# A nanobody against a PIN domain, one edit at a time

The surface this binder covers is built mostly from helices, with a few loops at its edges. Much of it is greasy: leucines, alanines and prolines form shallow contact points. Polar and charged residues, including serines, arginines and a histidine, are scattered among them. The target is a PIN domain-containing protein from Actinomycetes; many PIN domains are nucleases that cut RNA.

The binder is a nanobody, a single antibody domain that makes contact mainly through three loops, CDR1 to CDR3. No binding was measured for anything described here: the structures and the outcomes alike were computed.

Target sequence: MGVTWLLDTHVLLWLLSDPGRLPETWRTRLADPGSTLVVSAASALEVATKERLGKLRVPGLVAGWDAHLRSAGMDPLSITSRHATVAGTLDWEHRDPFDRLLVAQAQCEAHTLLTVDRTILAYSDVATATW

Starting binder sequence: QVQLQESGGGLVQAGGSLRLSCAASGRIRLLYAMGWFRQAPGKEREFVAAIKWFGGDTKYVDSVKGRFTISRDNSKNTVYLEMNSLKPEDTAVYYCGAMLPSSSFSTDPSDYNYWGQGTQVTVSS

Computed backbone of the complex, before any changes:
Amino acid sequence: MGVTWLLDTHVLLWLLSDPGRLPETWRTRLADPGSTLVVSAASALEVATKERLGKLRVPGLVAGWDAHLRSAGMDPLSITSRHATVAGTLDWEHRDPFDRLLVAQAQCEAHTLLTVDRTILAYSDVATATW
Amino acid sequence: QVQLQESGGGLVQAGGSLRLSCAASGRIRLLYAMGWFRQAPGKEREFVAAIKWFGGDTKYVDSVKGRFTISRDNSKNTVYLEMNSLKPEDTAVYYCGAMLPSSSFSTDPSDYNYWGQGTQVTVSS
Repeated sequence: MGVTWLLDTHVLLWLLSDPGRLPETWRTRLADPGSTLVVSAASALEVATKERLGKLRVPGLVAGWDAHLRSAGMDPLSITSRHATVAGTLDWEHRDPFDRLLVAQAQCEAHTLLTVDRTILAYSDVATATW
Repeated sequence: QVQLQESGGGLVQAGGSLRLSCAASGRIRLLYAMGWFRQAPGKEREFVAAIKWFGGDTKYVDSVKGRFTISRDNSKNTVYLEMNSLKPEDTAVYYCGAMLPSSSFSTDPSDYNYWGQGTQVTVSS
């Protein structure tokens, strides 16, 4: 059984549209079919919200979200009440709800959260990976 | 682990049209681009057209611009090549290639990781 990676939103977007932003070693590792790639509904909400507000331009991704994940071999992860209540109660001063949901889901599902976000990486109560 | 199967080749008269399909199956993961290449007898495999899997950016060799259109259907993991105004010099075995994530959207066959078995296109005068 391979490693399960929960992707933060930026890593997801880079893998789909600009994979040169990742080191070759990570591109190879993530392309390995022995790994499981998981994408949170929190990332769907973040991307859809930012595109509506004009802060992100990802033509076609929101409208075809499930198809894009499926064609990339990525597993969608729904947000449950457990994920939401854990996110809301994390002993963490960081207030970004998308980041709190991702951290909570990584904890609840025992996934490793793949991120370059220094604020998330500084939070010791979640398994993370970075470059 | 990814298997590519081309279809839609055949014999057609000059000026005619064909539509090639390439279905990807198996353990599909993180396809960055798919493309069509062709090989005539005694020649090297040459680039024809390619499309990014996300975003849909395309590239074409100059000799087919305006005549060929590449497209994709992510729900079927399939790429298509609509070939119009076919000429005898388009005669070749057409191969579908798939590219894993890379730092560039390449037209070089050596940058493609998976290949189909090919489908024959013959354009008669």

Numbering runs sequentially along each chain, not by an antibody scheme. In the starting model, CDR1 did much of the work. The binder's R27 sat against the target's P33, R29 and L30 both reached A31 and L37, and Y32 lay on P19. In CDR2, W53 hydrogen-bonded to S71, while F54 nestled among L16, S17, L61 and H68. N74, in the framework, hydrogen-bonded to H68, and P101 in CDR3 met P19. Each step below was compared with the incumbent, the best design up to that point.

## Step 1: L to I at position 30

The binder's L30, in CDR1, touched the target's own L30, A31 and L37, and its backbone paired with that of A72. The edit swapped it for isoleucine.

A quick pass on this edit suggested that it was binding-neutral, so the incumbent stayed. I30 was modelled against L15, L37, A72 and M74, without the backbone pairing. Leucine and isoleucine are similar in size and equally greasy, which probably explains why the exchange cost so little.

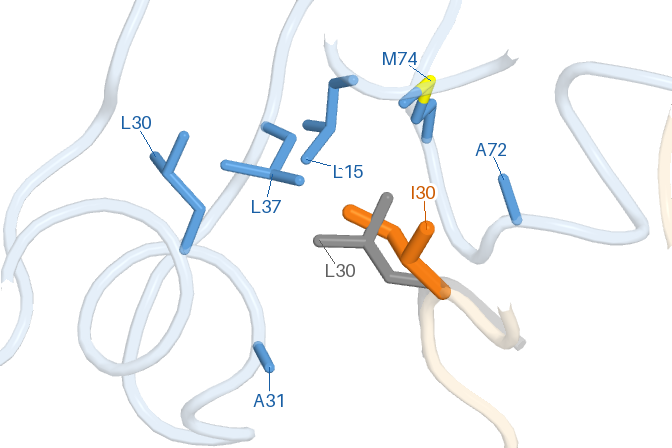
Close-up of L to I at position 30, with the old side chain in gray, the new one in orange and the target's L15, L30, A31, L37, A72 and M74 in blue. Here and below, any dashes link polar atoms that lie close in one sampled model; the text follows the consensus of the predictions, so the two can differ.

## Step 2: I to P at position 28 and W to V at position 53

Two edits came together. The binder's I28, in CDR1, made only light contact with the target's S71 and G73. W53, in CDR2, hydrogen-bonded to S71.

Scored as a pair, they drew a strongly beneficial verdict: predicted binding improved by a large margin, and both edits were carried forward. P28 stayed close to R70, S71, A72 and G73, again lightly, while V53 had no lasting contact. R29 gained P33 but lost its contacts with A31, L37, D32 and S35. These contacts do not explain so large a gain, and the pair cannot be split into separate contributions.

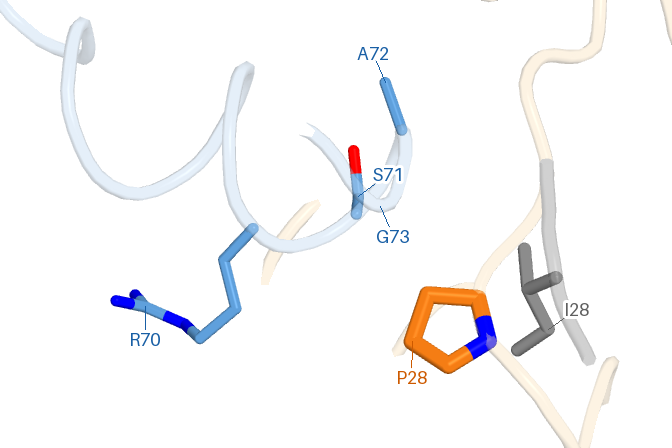
Close-up of I to P at position 28, with the target's R70, S71, A72 and G73.

## Step 3: R to G at position 27 and S to Q at position 102

The binder's R27, in CDR1, hydrogen-bonded to the backbone of the target's P33. S102, in CDR3, lay lightly against P19, G20 and R27.

As for this pair, the binder was predicted to end up binding about as well as before, and the incumbent stayed. G27, with no side chain to offer, lost the hydrogen bond, while Q102 kept the same light contacts as the serine. Serine and glutamine are both polar, which may be why position 102 accepted the change. The arginine's bond looked dispensable here, unless one edit masked the other.

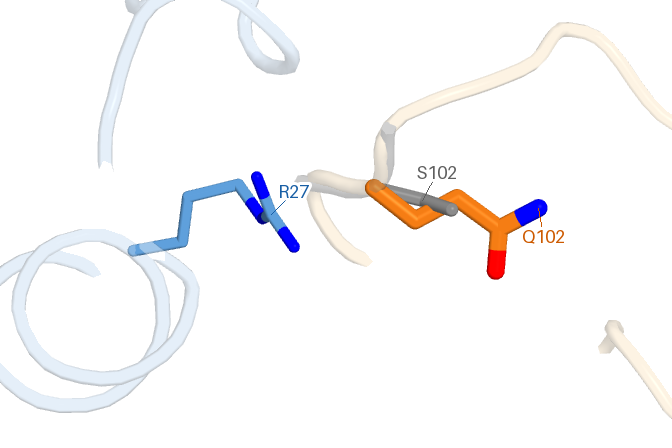
Close-up of S to Q at position 102, with the target's R27.

## Step 4: L to M at position 30

In the incumbent, the binder's L30 rested on the target's L15. This edit put methionine there.

The variant was predicted to be a weaker binder than the incumbent, which therefore stayed. Yet M30 reached L15, A72 and M74, and R27 regained contact with P33. On paper that is a fuller interface, so the contacts do not explain the loss. More contacts need not mean better predicted binding.

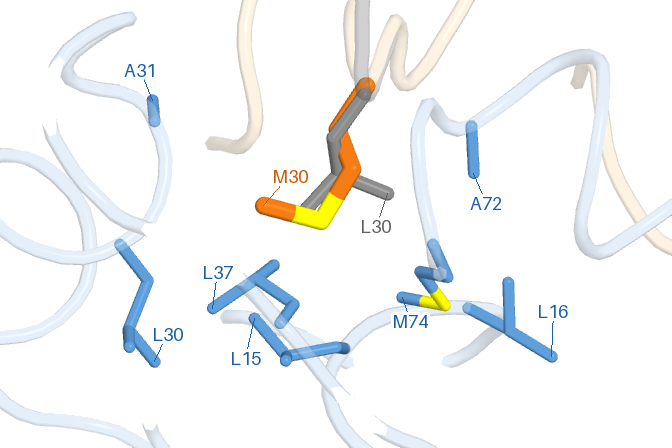
Close-up of L to M at position 30, with the target's L15, L16, L30, A31, L37, A72 and M74.

## Step 5: L to I at position 30

This was the edit from Step 1, now made on a binder carrying P28 and V53. The binder's L30 again started from its contact with the target's L15.

By prediction, the edit rendered the binder no more or less sticky toward the target, and the incumbent stayed. I30 touched L15, A72 and M74, and P28 picked up G73, while F54 let go of S17. The result agrees with Step 1: another greasy side chain of the same size appears to serve about equally well here.

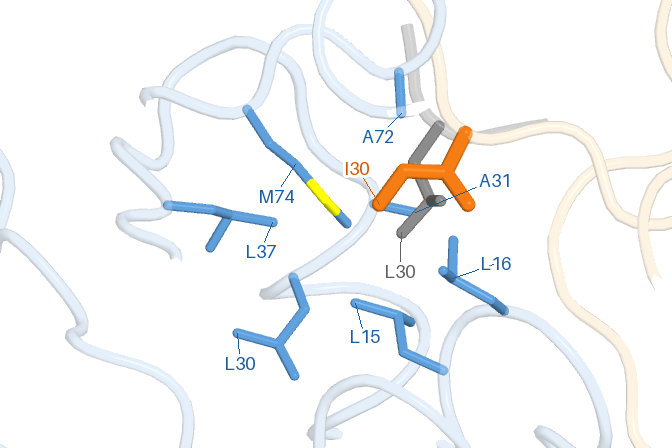
Close-up of L to I at position 30, with the target's L15, L16, L30, A31, L37, A72 and M74.

## Step 6: R to M at position 29 and P to V at position 101

The binder's R29, in CDR1, hydrogen-bonded to the backbone of the target's A31 and lay against P33. P101, in CDR3, touched P19 and R27.

A quick pass on this pair suggested serious harm to binding, and the incumbent stayed. The model did not settle on a trustworthy placement of the variant, so there are no new contacts to interpret. Nor can the predicted loss be assigned to either edit.

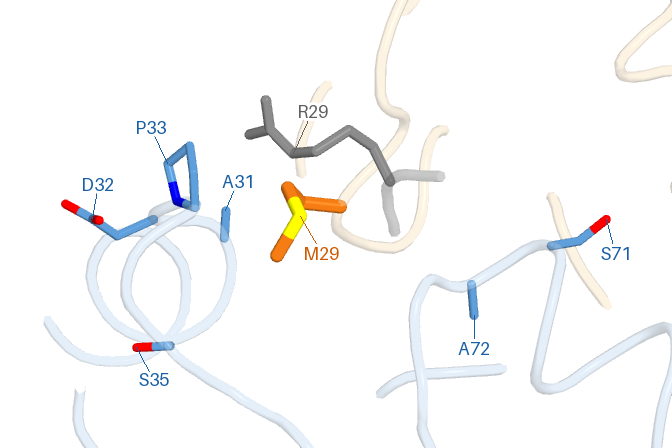
Close-up of R to M at position 29, with the target's A31, D32, P33, S35, S71 and A72.

## Step 7: L to F at position 31

The binder's L31, in CDR1, had no lasting contact with the target. The edit replaced it with phenylalanine.

Once scored, the variant drew a beneficial verdict, with plainly better predicted binding, and F31 was carried forward. The new ring did not touch the target either. The changes came at its neighbors: P28 gained G73, L30 gained M74 and P101 gained L15. Any benefit is therefore probably indirect, perhaps because the larger side chain shifts how the loops sit.

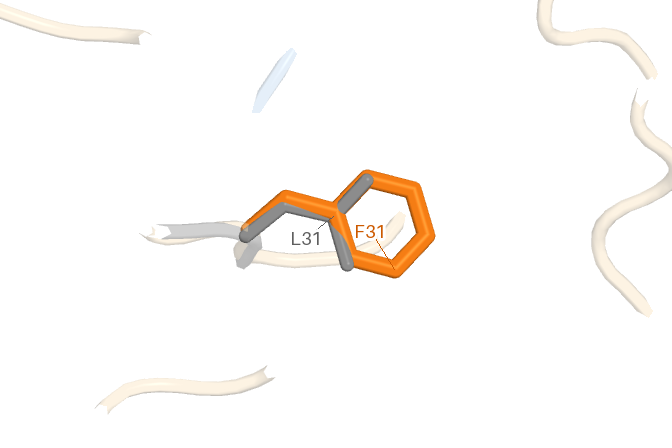
Close-up of L to F at position 31, where no target residue is close enough to be drawn.

## Step 8: S to I at position 102

The binder's S102, in CDR3, still lay lightly against the target's P19, G20 and R27. Here it became isoleucine.

As for this edit, the binder was predicted to end up binding worse, and the incumbent stayed. I102 touched T28 and A31, and its backbone hydrogen-bonded to R27, so the setback came despite added contacts. A likely reason is polarity: a greasy side chain beside a charged arginine is a poorer match than serine, or than the glutamine tolerated in Step 3.

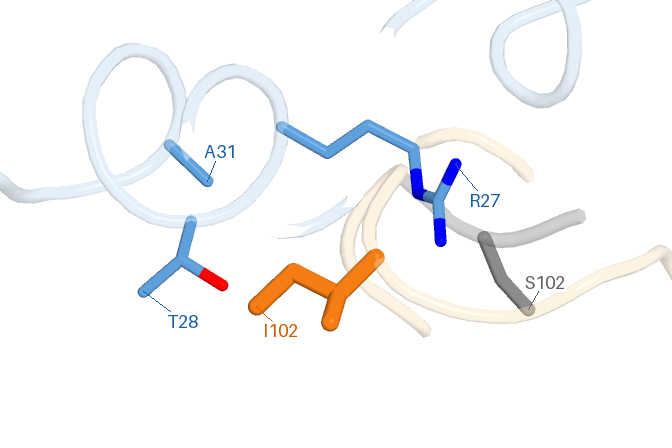
Close-up of S to I at position 102, with the target's R27, T28 and A31.

## Step 9: Y to K at position 32 and F to M at position 54

The binder's Y32, in CDR1, lay on the target's P19. F54, in CDR2, sat among L16, L61 and H68.

The double variant was predicted to be a much weaker binder than the incumbent, which stayed. The whole binder was modelled in a different pose, with K32 loosely near E24 and M54 on P19. Lysine gives up the aromatic ring that had covered P19, which may have contributed, but the edits came together and their effects cannot be separated.

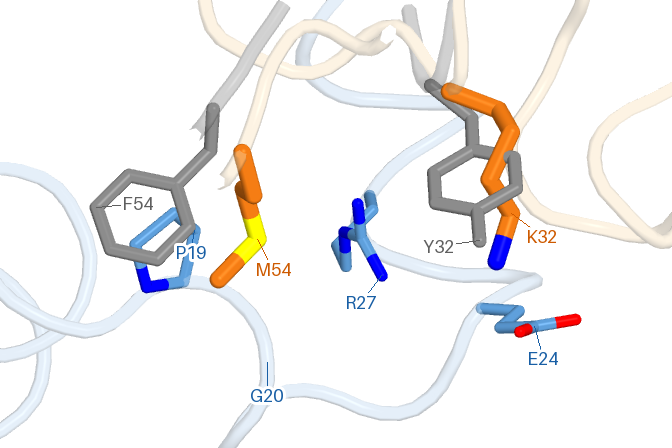
Close-up of F to M at position 54 and Y to K at position 32, the old binder laid onto the new pose, with the target's P19, G20, E24 and R27.

## Step 10: L to F at position 30

By now the binder's L30 touched the target's L15, A72 and M74, and its backbone paired with that of A72. The edit brought in phenylalanine.

By prediction, this rendered the binder far less sticky toward the target, and the incumbent stayed. F30 kept L15 and A72 but lost M74 and the backbone pairing. Nearby, P28 lost G73 and N74 lost a hydrogen bond to S71. The aromatic ring is probably too bulky for a spot that suits leucine or isoleucine.

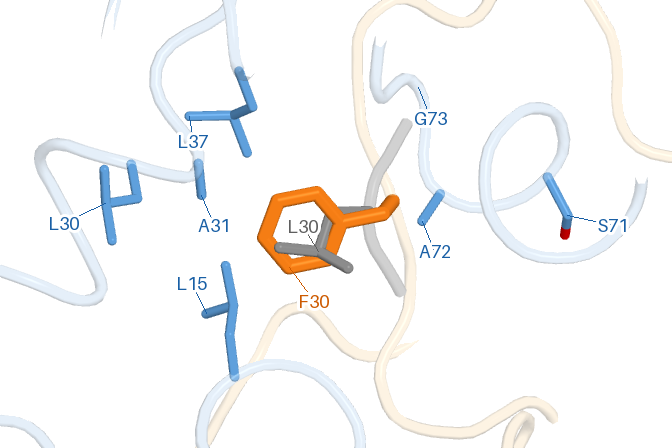
Close-up of L to F at position 30, with the target's L15, L30, A31, L37, S71, A72 and G73.

## Step 11: Y to F at position 32

The binder's Y32 lay on the target's P19. Phenylalanine keeps the ring and drops only the hydroxyl.

A quick pass on this edit suggested that it was binding-neutral, and the incumbent stayed. F32 held on to P19, although P28 lost its contact with G73. The ring, rather than the hydroxyl, is probably what matters against this proline.

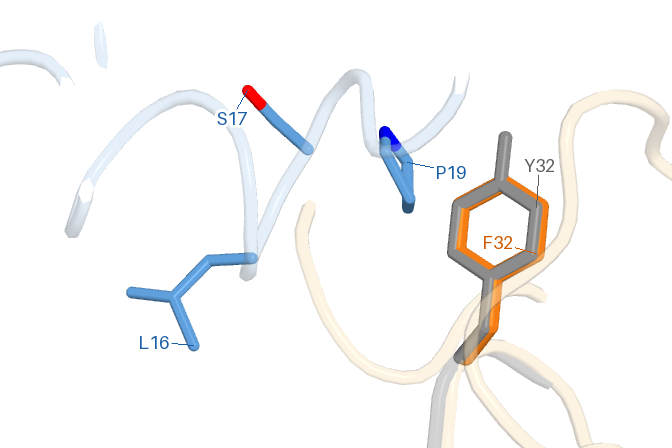
Close-up of Y to F at position 32, with the target's L16, S17 and P19.

## Step 12: L to F at position 30 and V to I at position 53

The binder's L30 had the same contacts as in Step 10, and V53, in CDR2, lay lightly near the target's H68. Both changed at once.

Scored together, they drew a strongly detrimental verdict, again only a prediction, and the incumbent stayed. F30 touched L15, L37 and A72, while I53 had no lasting contact. N74 lost its hydrogen bonds to H68 and S71. Step 10 had shown a similarly large predicted loss from F30 alone, so its bulk probably accounts for much of this one; the effect of I53 remains unknown.

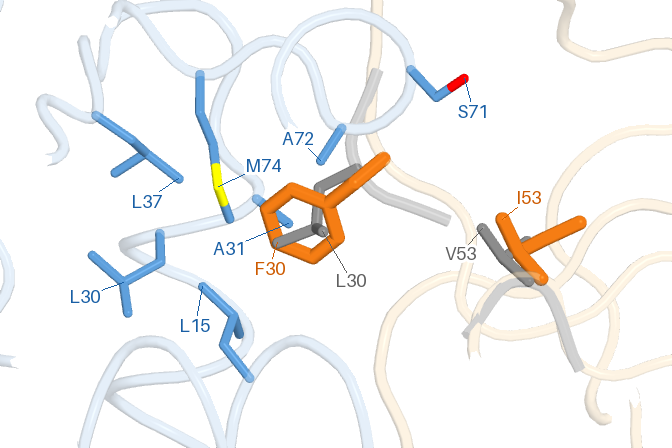
Close-up of L to F at position 30 and V to I at position 53, with the target's L15, L30, A31, L37, S71, A72 and M74.

## Step 13: P to T at position 28

The binder's P28, in CDR1, rested on the target's G73. The edit put threonine in its place.

As for this edit, the binder was predicted to end up binding worse, and the incumbent stayed. T28 moved its contact from G73 to S71. Threonine is more polar than proline, and the loss of a nonpolar contact with G73 may be the cause.

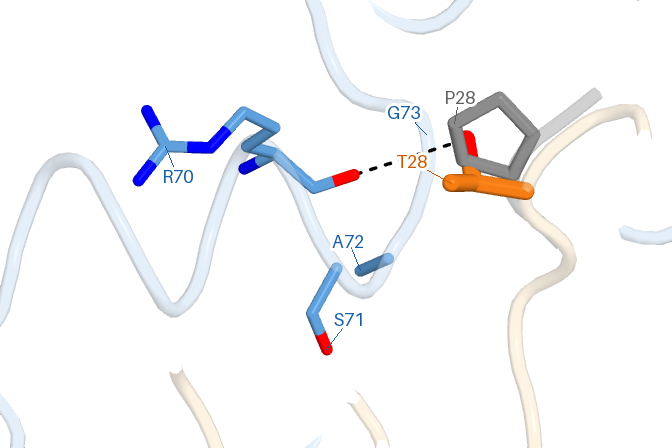
Close-up of P to T at position 28, with the target's R70, S71, A72 and G73.

## Step 14: F to V at position 54

The binder's F54, in CDR2, touched the target's L16, L61 and H68. The edit reduced it to valine.

The variant was predicted to be a stronger binder than the incumbent, by a plain margin, and V54 was carried forward. It kept all three contacts, although N74 lost its hydrogen bond to S71. A small greasy side chain seems to be enough here, and the aromatic bulk may have been a burden.

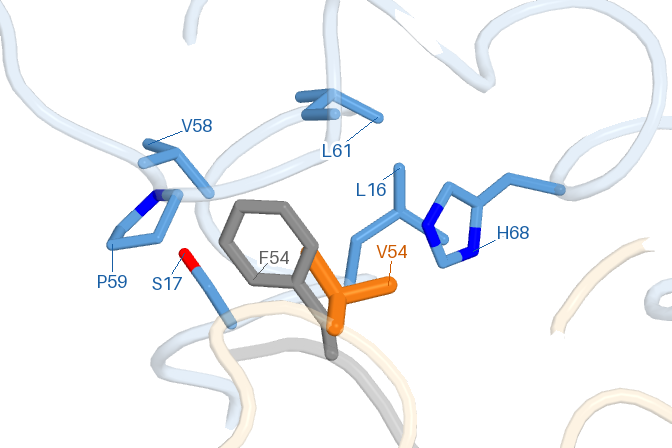
Close-up of F to V at position 54, with the target's L16, S17, V58, P59, L61 and H68.

## Step 15: R to T at position 29

The binder's R29, in CDR1, hydrogen-bonded to the backbone of the target's A31 and lay against P33. Threonine took its place.

By prediction, the edit rendered the binder no more or less sticky toward the target, and the incumbent stayed. T29 gave up the arginine's contacts, but its backbone paired with that of S71. N77 lost S71 and P101 lost A31. The new pairing may have offset those losses, which suggests that a positive charge is not essential here.

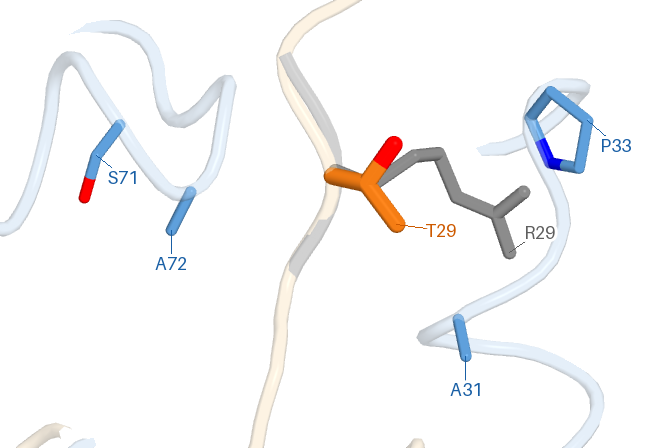
Close-up of R to T at position 29, with the target's A31, P33, S71 and A72.

## The final design

The best design was the incumbent from Step 14. It carries P28, F31, V53 and V54, and its predicted binding is far better than that of the starting binder.

Final binder sequence: QVQLQESGGGLVQAGGSLRLSCAASGRPRLFYAMGWFRQAPGKEREFVAAIKVVGGDTKYVDSVKGRFTISRDNSKNTVYLEMNSLKPEDTAVYYCGAMLPSSSFSTDPSDYNYWGQGTQVTVSS

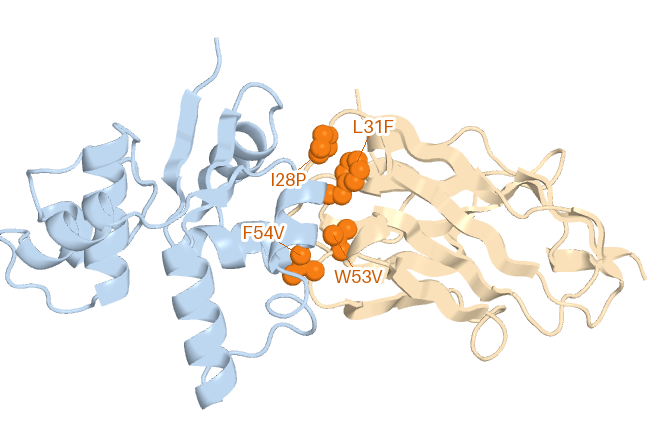
The whole final complex, with the target in pale blue, the binder in pale orange and the side chains that differ from the start as orange spheres.

## What this target wants from a binder

The predictions favor a compact, greasy CDR1 and CDR2 set against the target's helices. Position 30 carries much of the interface, facing L15, A72 and M74. It wants leucine or isoleucine; methionine was predicted to be worse and phenylalanine much worse. Position 32 wants an aromatic ring over P19, with or without the hydroxyl. Position 54 favors small, greasy valine among L16, L61 and H68.

At position 28, proline against G73 is favored over threonine. Phenylalanine at position 31 is favored too, though it works without touching the target. Valine at position 53 arrived with P28, so its own share is unknown.

Position 29 accepts arginine or threonine. Position 102 is best kept polar, since isoleucine was predicted to hurt. P101, which meets L15, P19 and A31, is sensibly left alone, although its only replacement came paired with a change at position 29. In the framework, N74 contacts A67 and H68, and N77 contacts S71; neither was varied.

Above all, the predictions advise against bulk at position 30, and against judging an edit by its number of contacts.